# Side-chain changes in an antibody Fv designed against a DUF2442 protein

The target is a bacterial DUF2442 domain-containing protein: MNPRVKAVKPNPDYTITLVFTNGEVKRFDVKPYLHVGIFRQLKDKSIFNSVKPFLGSVQWEHGQDFCPDTLYMDSVPEAA

The starting Fv, numbered sequentially along its heavy (H:) and light (L:) chains, is: VH: EVQLVQSGPELKKPGASVKVSCKASGYNITTYLLNWVRQAPGQGLEWMGWIPTEDIEPTYADDFKGRFVFSLDTSVSTAYLQISSLKAEDTAVYYCERASDTSNWGQGTLVTVSS VL: DIQVTQSPSSLSASVGDRVTITCITSTDVGNELNWYQQKPGKVPKLLISGASSLVPGVPSRFSGSGSGTDFTLTISSLQPEDVATYYCLQNFTEPDTFGQGTKVEIK

Co-folded model of the target and the binder:
């Protein structure tokens, strides 16, 4: 199946940089989700910056998470 | 073709510093993490840690926290390993490795620390 | 940290023999286990990624199996050029962890 997340860094622009188990470094845009359900809480930078790897995906402190396949398929290669 | 070319062998005295380079070609260095791996003479492979991008803090295995510093200069597609306060037990071959489903290794850099 | 115990530490076998090397992890790593070959005097080379995926160009006599905590590298018919030290690596959770290595020799 798709590679899993092994590290994550929140960025100031509401993207997250993801490091996958196959070595790929990719960037995922969280902005489209900031108006949806519990993801609205992520507009608070202290909450957005709480993201950590969790079970092959990511999770924020209030339980927001993504399907691991969504993270891999919808992210783009990290640019310089 | 992906290639990692490392700097040449180093002979150092205890207490000195060394900076090993690993120049990447054939891909954009920001798109795959680089591992650093140590192999002391006659010993096995030892994972030292990895660096994904200039802006993400490197990860170090416990034995390599402190005197070992990874860095990346994307403008010249080059990763660096710096070792300070060298000790005799730092004598080893140091490899950079692009983590991927096909894996690409540098040729290794022998660092010898001897009085 | 995830401990990786590789066995045996060394073995000696005849050309044509089936060789089996085992890695056991202290916790479930799914399929996030790689196998590397290092021939004497050479740099390491990835043989198997994701427990069972053969890297293109690696001879088909090499295979990997297992998931969770128990993993096996098999050489179906040992050849003289397979003299090397073999390492497994778990890359599920940092720090990544190599097994201690298995030295394979010809009798």
């Amino acid at each position: 199946m798709n590679p899993r997340v092994k590290a994550v860094k929140p960025n100031p622009d509401y993207t997250i940089t993801l490091v996958f188990t196959n070595g790929e470094v990719k960037r995922f845009d969280v902005k489209p989700y900031l108006h949806v359900g519990i993801f609205r809480q992520l507009k608070d930078k202290s909450i957005f910056n709480s993201v950590k790897p969790f079970l092959g995906s990511v999770q924020w402190e209030h339980g927001q998470d993504f399907c691991p396949d969504t993270l891999y398929m919808d992210s783009v290669p990290e640019a310089a | 073709e992906v290639q990692l070319v490392q700097s040449g062998p180093e002979l150092k005295k205890p207490g000195a510093s060394v900076k090993v380079s690993c120049k990447a070609s054939g891909y954009n260095i920001t798109t795959y993490l680089l591992n650093w791996v140590r192999q002391a003479p006659g010993q096995g492979l030892e994972w030292m840690g990895w660096i994904p991008t200039e802006d993400i803090e490197p990860t170090y295995a416990d034995d390599f926290k402190g005197r070992f510093v990874f860095s990346l200069d994307t403008s010249v597609s080059t990763a660096y390993l710096q070792i300070s306060s060298l000790k005799a037990e730092d004598t080893a071959v140091y490899y950079c490795e692009r983590a991927s489903d096909t894996s690409n290794w540098g040729q290794g850099t022998l660092v010898t620390v001897s009085s | 940290d995830i401990q990786v115990t590789q066995s045996p530490s060394s073995l000696s076998a005849s050309v044509g023999d089936r060789v089996t090397i085992t890695c056991i992890t202290s916790t479930d790593v799914g399929n996030e286990l790689n196998w590397y070959q290092q021939k004497p005097g050479k740099v390491p080379k990835l043989l198997i990624s994701g427990a069972s995926s053969l890297v293109p160009g690696v001879p088909s006599r090499f295979s990997g199996s297992g998931s969770g905590t128990d993993f096996t590298l098999t050489i179906s018919s040992l050849q003289p050029e397979d003299v090397a030290t073999y390492y497994c690596l778990q890359n599920f959770t940092e720090p990544d962890t190599f097994g201690q290595g298995t030295k394979v020799e010809i009798k």

Every gain, loss or lack of change in binding described here, like every structure, is a computational estimate rather than a measurement.

## The heavy-chain loops around target N22 to V25

The first variant combines H:N28S, H:Y32L and H:A99P. In the starting design, H:N28 grazes target A80, H:Y32 rests against target E24, and H:A99 lightly touches target N22 and G23. The variant is predicted to lose much of its affinity, so the starting design remains the current lead. No reliable bound structure emerges, and the loss cannot be assigned to any one change.

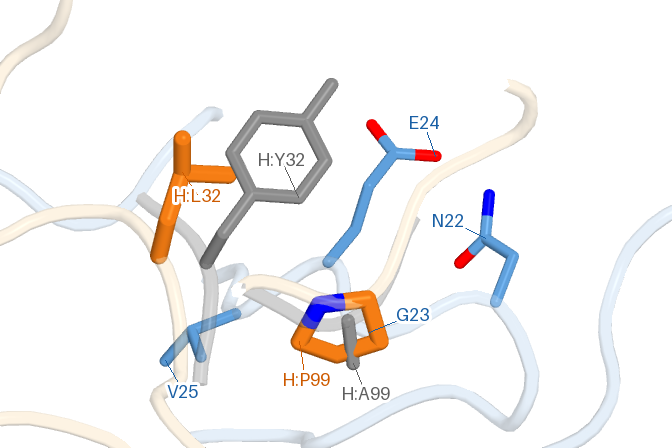
H:Y32L and H:A99P laid onto the starting pose near target N22 to V25, with old side chains gray, new ones orange and target residues blue. Throughout, dashed lines are the polar contacts of just the one model drawn; a bond that most other predictions lack is treated as absent in the text.

Variant 2 carries H:L33M, H:S100I and L:E94D. H:L33 lies against target G23 and shares a backbone hydrogen bond with it, H:S100 brushes target N22, and L:E94 leans on target K6. With these changes, the binder is expected to bind far less tightly. Its placement on the target is too uncertain to show which contact suffers.

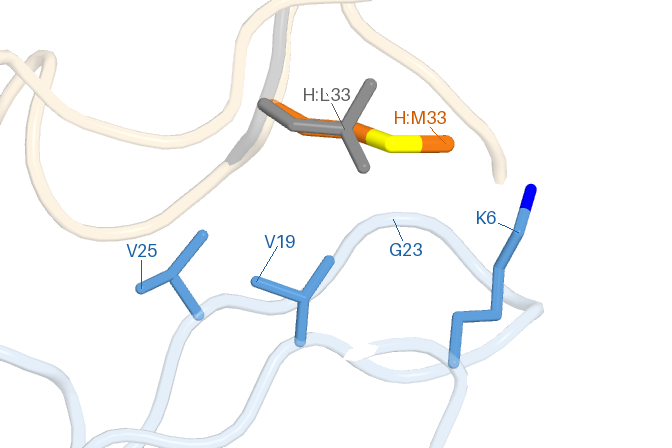
H:L33M beside target K6, V19, G23 and V25.

Variant 3 pairs H:Y32P, which removes the ring lying against target E24, with H:D55L, at a residue linked to target K9 by a backbone hydrogen bond. The modelled complex appears far less stable than the current lead and has no well-defined arrangement. Proline might distort the loop between H:T31 and H:L33, both bonded to the target's backbone, but its effect is not isolated.

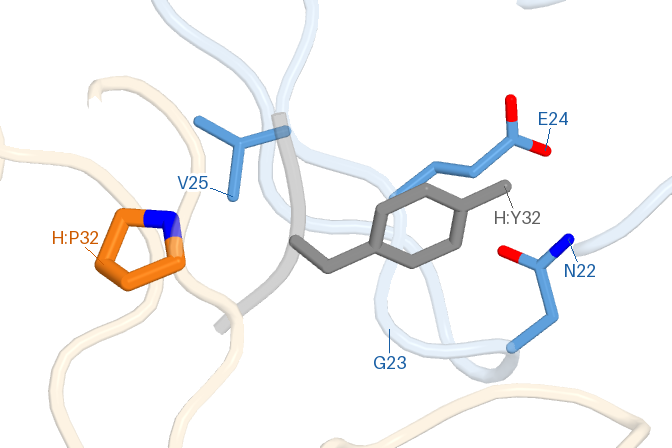
H:Y32P superimposed on the starting pose, with target N22 to V25.

Variant 4 introduces H:T31I, H:P52N and H:A99H. H:T31 pairs backbone to backbone with target V25, H:P52 sits against target V19, and H:A99 just reaches target N22 and G23. Introducing the three sharply decreases predicted affinity, and no dependable pose results. A polar amide beside V19 and added bulk at the other two positions are all plausible causes.

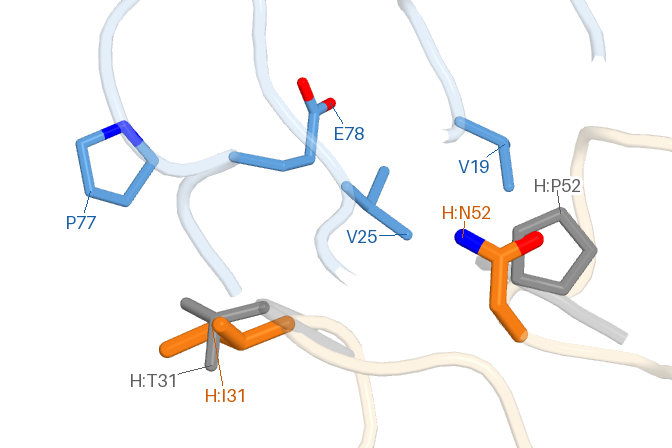
H:T31I and H:P52N with target V19, V25, P77 and E78.

## The light chain at target K6

Variant 5 makes the single change L:D96E, at a CDR-L3 aspartate that forms a salt bridge with target K6. The change is predicted to benefit binding, and this variant becomes the current lead. Glutamate keeps the salt bridge, while elsewhere H:D55 settles against target K9 and L:E32 loses its hydrogen bond to target T21. The extra methylene may let the carboxylate meet the lysine with less strain.

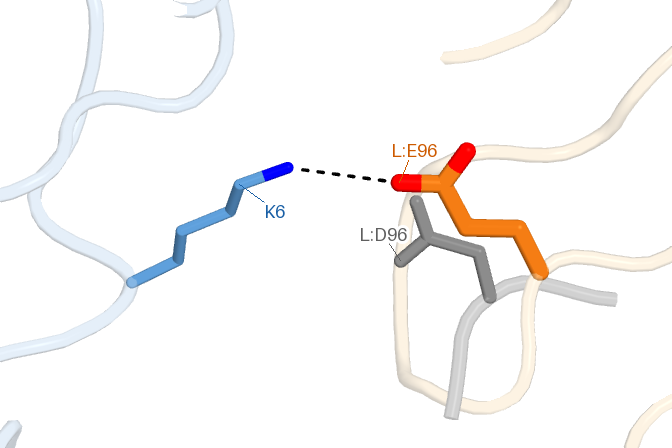
L:D96E opposite target K6.

## Contacts along the target's strand edge and C-terminal tail

Variant 6 combines H:T31S, H:D55N and L:E32K. In the current lead, H:T31 bonds to the backbone of target V25 and rests on target P77, H:D55 lies against target K9, and L:E32 grazes target T21. The computed interface is likely far worse than that of the lead.

H:S31 keeps the V25 bond but trades the P77 contact for a hydrogen bond to the backbone of target E78. H:N55 stays against K9 and adds a backbone hydrogen bond, H:T53 meets V25, and L:K32 remains marginal at T21. These contacts do not readily explain so large a loss, although removing two acids and adding a lysine could be unfavorable near the target's own lysines.

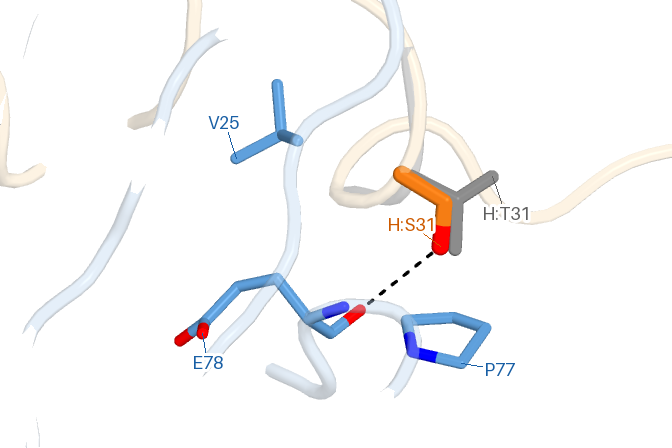
H:T31S with target V25, P77 and E78.

Variant 7 carries H:N28R, H:T53I and H:A99I. All three original residues make only glancing contacts: H:N28 with target A79 and A80, H:T53 with target V25 and E78, and H:A99 with target N22 and G23. The variant is predicted to lose a great deal of affinity and cannot be placed reliably. Every replacement is larger, so crowding is possible, though its location is unknown.

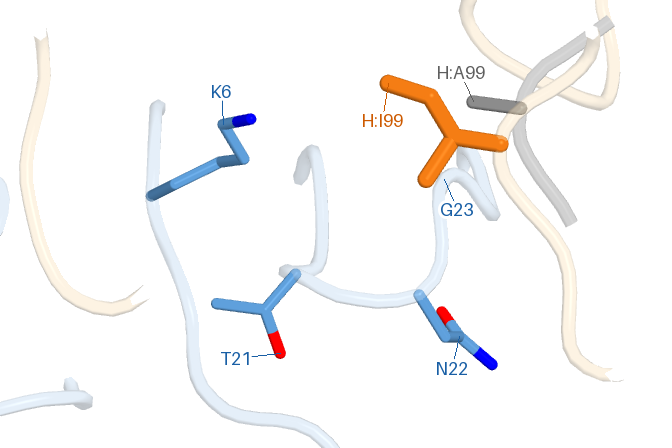
H:A99I near target K6, T21, N22 and G23.

Variant 8 makes H:T31S alone, replacing the threonine that bonds to target V25 and rests on target P77. The binder is expected to bind less tightly than the current lead. Serine again keeps the V25 bond, gains one to the backbone of target E78 and gives up P77, suggesting that threonine's methyl group is worth more than the added hydrogen bond. The loss is smaller than in variant 6, so one or both of the other changes there probably contribute.

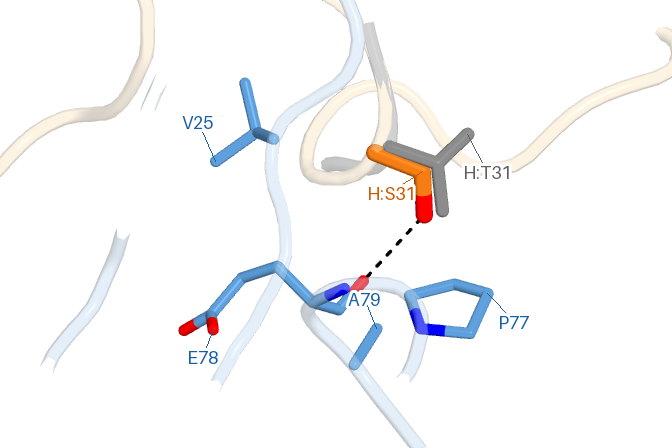
H:T31S among target V25, P77, E78 and A79.

Variant 9, H:A99L, enlarges the CDR-H3 alanine that skims target N22 and G23. The modelled complex appears less stable than the current lead. Leucine does press against both residues, and L:E32 recovers its hydrogen bond to target T21, so the contacts alone do not explain the decline. The site may have room only for a small side chain, which would also fit the variants containing proline, histidine or isoleucine here.

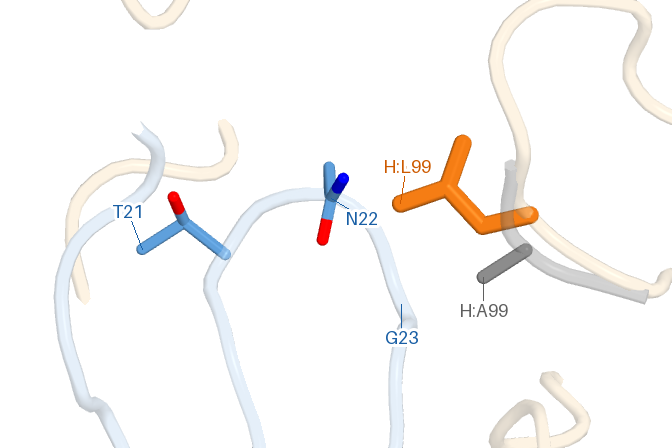
H:A99L beside target T21, N22 and G23.

Variant 10, H:T30I, replaces a threonine that lies against target E78 and hydrogen-bonds to its backbone. The change leaves predicted affinity about the same and is not carried forward. Isoleucine keeps the packing without the hydrogen bond, while L:E32 again bonds to target T21. Either the lost bond contributes little or the gain elsewhere offsets it.

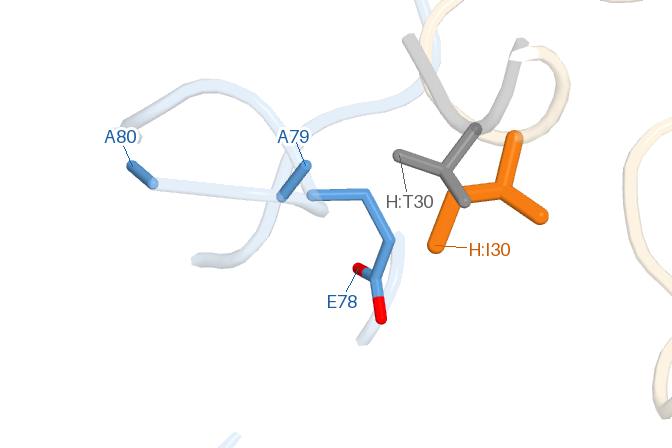
H:T30I alongside target E78, A79 and A80.

Variant 11, H:L33W, alters the CDR-H1 leucine that sits against target G23 and pairs with its backbone. The change is predicted to be very harmful to binding, and no trustworthy pose remains. Backbone pairing requires the two chains to approach closely, and a bulky indole probably holds them apart.

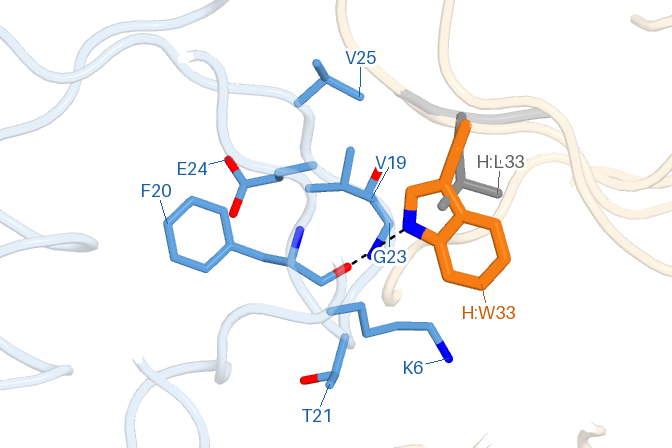
H:L33W with target K6, V19 to T21 and G23 to V25.

Variant 12 combines H:L33I, at that same contact with target G23, with H:S100E and L:N91D. H:S100 lightly touches target N22, as L:N91 does target T21. The modelled interface is likely much poorer than that of the current lead, and its geometry is unresolved. The two new acids could be responsible, but methionine, tryptophan and isoleucine at H:33 all accompany large losses, which suggests that leucine's particular shape matters.

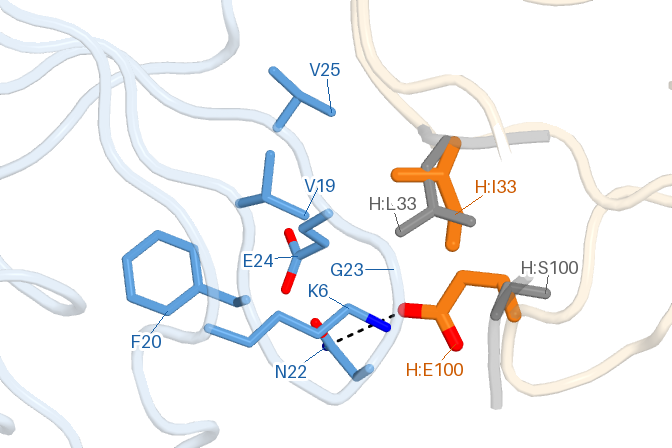
H:L33I and H:S100E near target K6, V19, F20 and N22 to V25.

## The light-chain loops and CDR-H2

Variant 13 makes L:F92K, at a CDR-L3 phenylalanine with no persistent target contact. The variant is predicted to gain affinity and becomes the current lead, retaining L:D96E. Lysine makes no lasting contact either, so the contacts offer no explanation. An indirect effect on loop conformation or surface charge is possible.

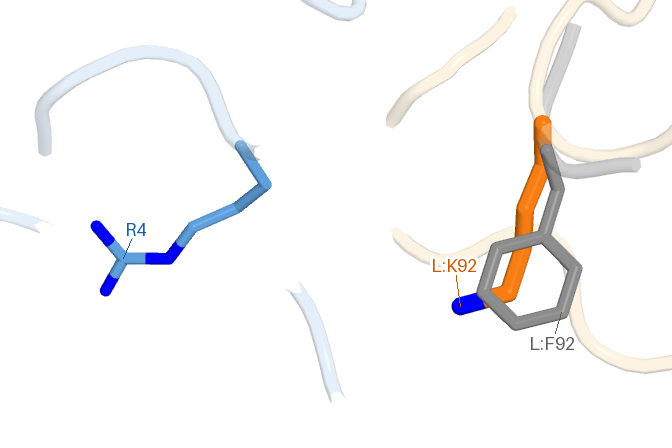
L:F92K shown with target R4.

Variant 14 introduces H:Y32N, H:P52V and H:T53K. H:Y32 rests against target E24, H:P52 sits on target V19, and H:T53 only brushes target V25 and E78. With these changes, the binder is expected to bind more tightly, and all three pass into the current lead.

H:V52 now spans V19 and V25, while H:K53 lies along E78 and forms a salt bridge with it, despite the nearby positive charge of target R27. H:N32 only grazes target G23 to V25. Elsewhere, H:S100 pairs with the backbone of target N22, and H:I56 loses contact with target T17. Broader hydrophobic packing and the new charge pair plausibly outweigh the losses, although no change is isolated. The ring at H:32 is evidently dispensable in this setting.

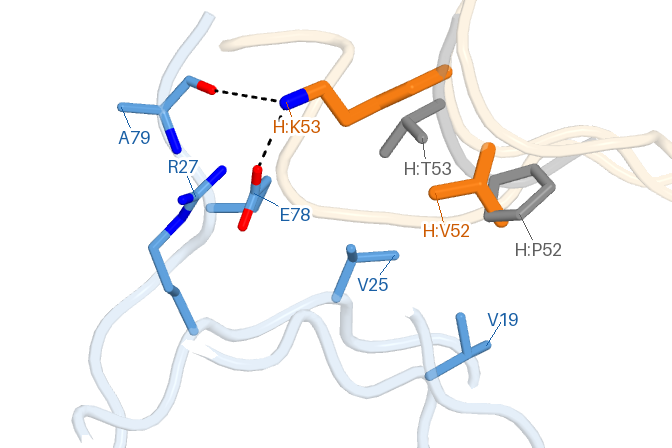
H:T53K and H:P52V with target V19, V25, R27, E78 and A79.

Variant 15 pairs L:E32D with L:E94A. In the current lead, L:E32 touches and hydrogen-bonds to target T21, while L:E94 scarcely reaches target K6. The computed complex appears more stable, and this variant takes over as the lead.

L:D32 preserves both interactions with T21, and L:A94 has no regular target contact. L:N91 gains a backbone hydrogen bond to K6, H:D101 comes against target N22, and H:D55 exchanges its packing against target K9 for a backbone hydrogen bond. The shorter side chains may together let the Fv seat more closely.

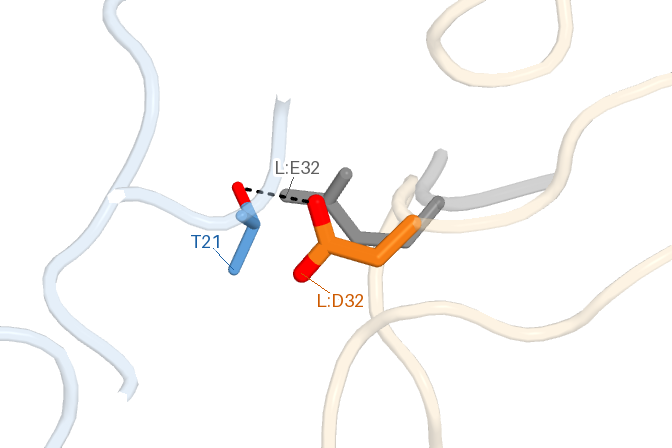
L:E32D beside target T21.

Variant 16 carries H:W50D and H:K53Y. H:W50 rests against target K6, while H:K53, close to target R27, lies along target E78 in a salt bridge and bonds to the backbone of target A79. Introducing the pair greatly decreases predicted affinity, and the current lead stands. H:D50 makes no sustained contact, H:Y53 rests only on target A80, and the backbone hydrogen bonds from H:D55 to target K9 and from L:N91 to K6 disappear. Losing the aromatic surface, the salt bridge or both probably accounts for the decline.

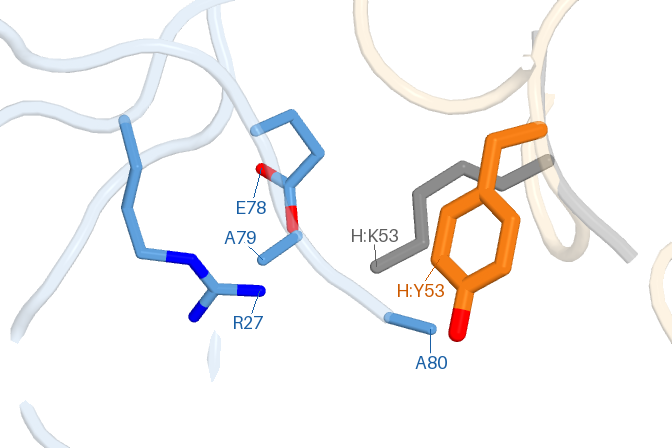
H:K53Y near target R27, E78, A79 and A80.

## The interface as a whole

The best design is variant 15, which is predicted to bind far better than the starting Fv and has a confidently modelled interface. It carries H:Y32N, H:P52V, H:T53K, L:E32D, L:F92K, L:E94A and L:D96E.

Its sequence is: VH: EVQLVQSGPELKKPGASVKVSCKASGYNITTNLLNWVRQAPGQGLEWMGWIVKEDIEPTYADDFKGRFVFSLDTSVSTAYLQISSLKAEDTAVYYCERASDTSNWGQGTLVTVSS VL: DIQVTQSPSSLSASVGDRVTITCITSTDVGNDLNWYQQKPGKVPKLLISGASSLVPGVPSRFSGSGSGTDFTLTISSLQPEDVATYYCLQNKTAPETFGQGTKVEIK

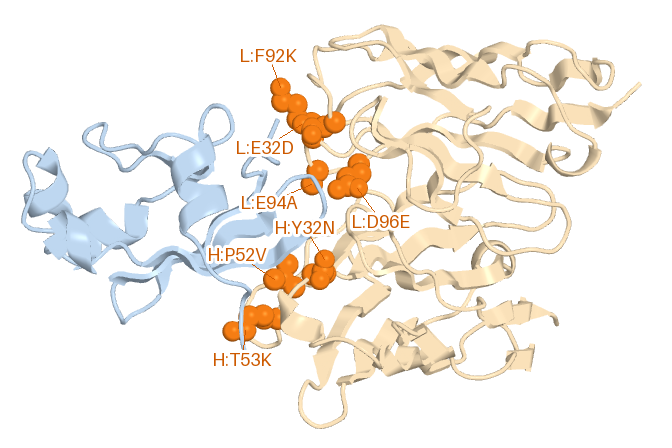
The whole final complex, with the target pale blue, the binder pale orange and side chains that differ from the start as orange spheres.

The predictions favor a binder that meets this target backbone to backbone, with H:T31 at target V25, H:L33 at target G23 and H:S100 at target N22. Side chains here appear to need a close fit: threonine at H:31 to reach target P77, leucine at H:33 and a small residue at H:99. H:30, beside the target's tail, accepts threonine or isoleucine.

Around this core, the favored design places valine at H:52 over target V19 and V25, lysine at H:53 against target E78, and a short acid at L:32 beside target T21, although each is supported only in combination with other changes. Target K6 is held by tryptophan at H:50, a backbone hydrogen bond from L:N91 and an acid at L:96, where glutamate is preferred to aspartate. Lysine is also preferred to phenylalanine at L:92, without any steady contact.

The predictions argue against adding bulk at H:33 or H:99, trimming H:T31 to serine, or giving up H:W50 and H:K53 together. They favor preserving the fit along the target's backbone over adding a hydrogen bond or packing contact at its expense.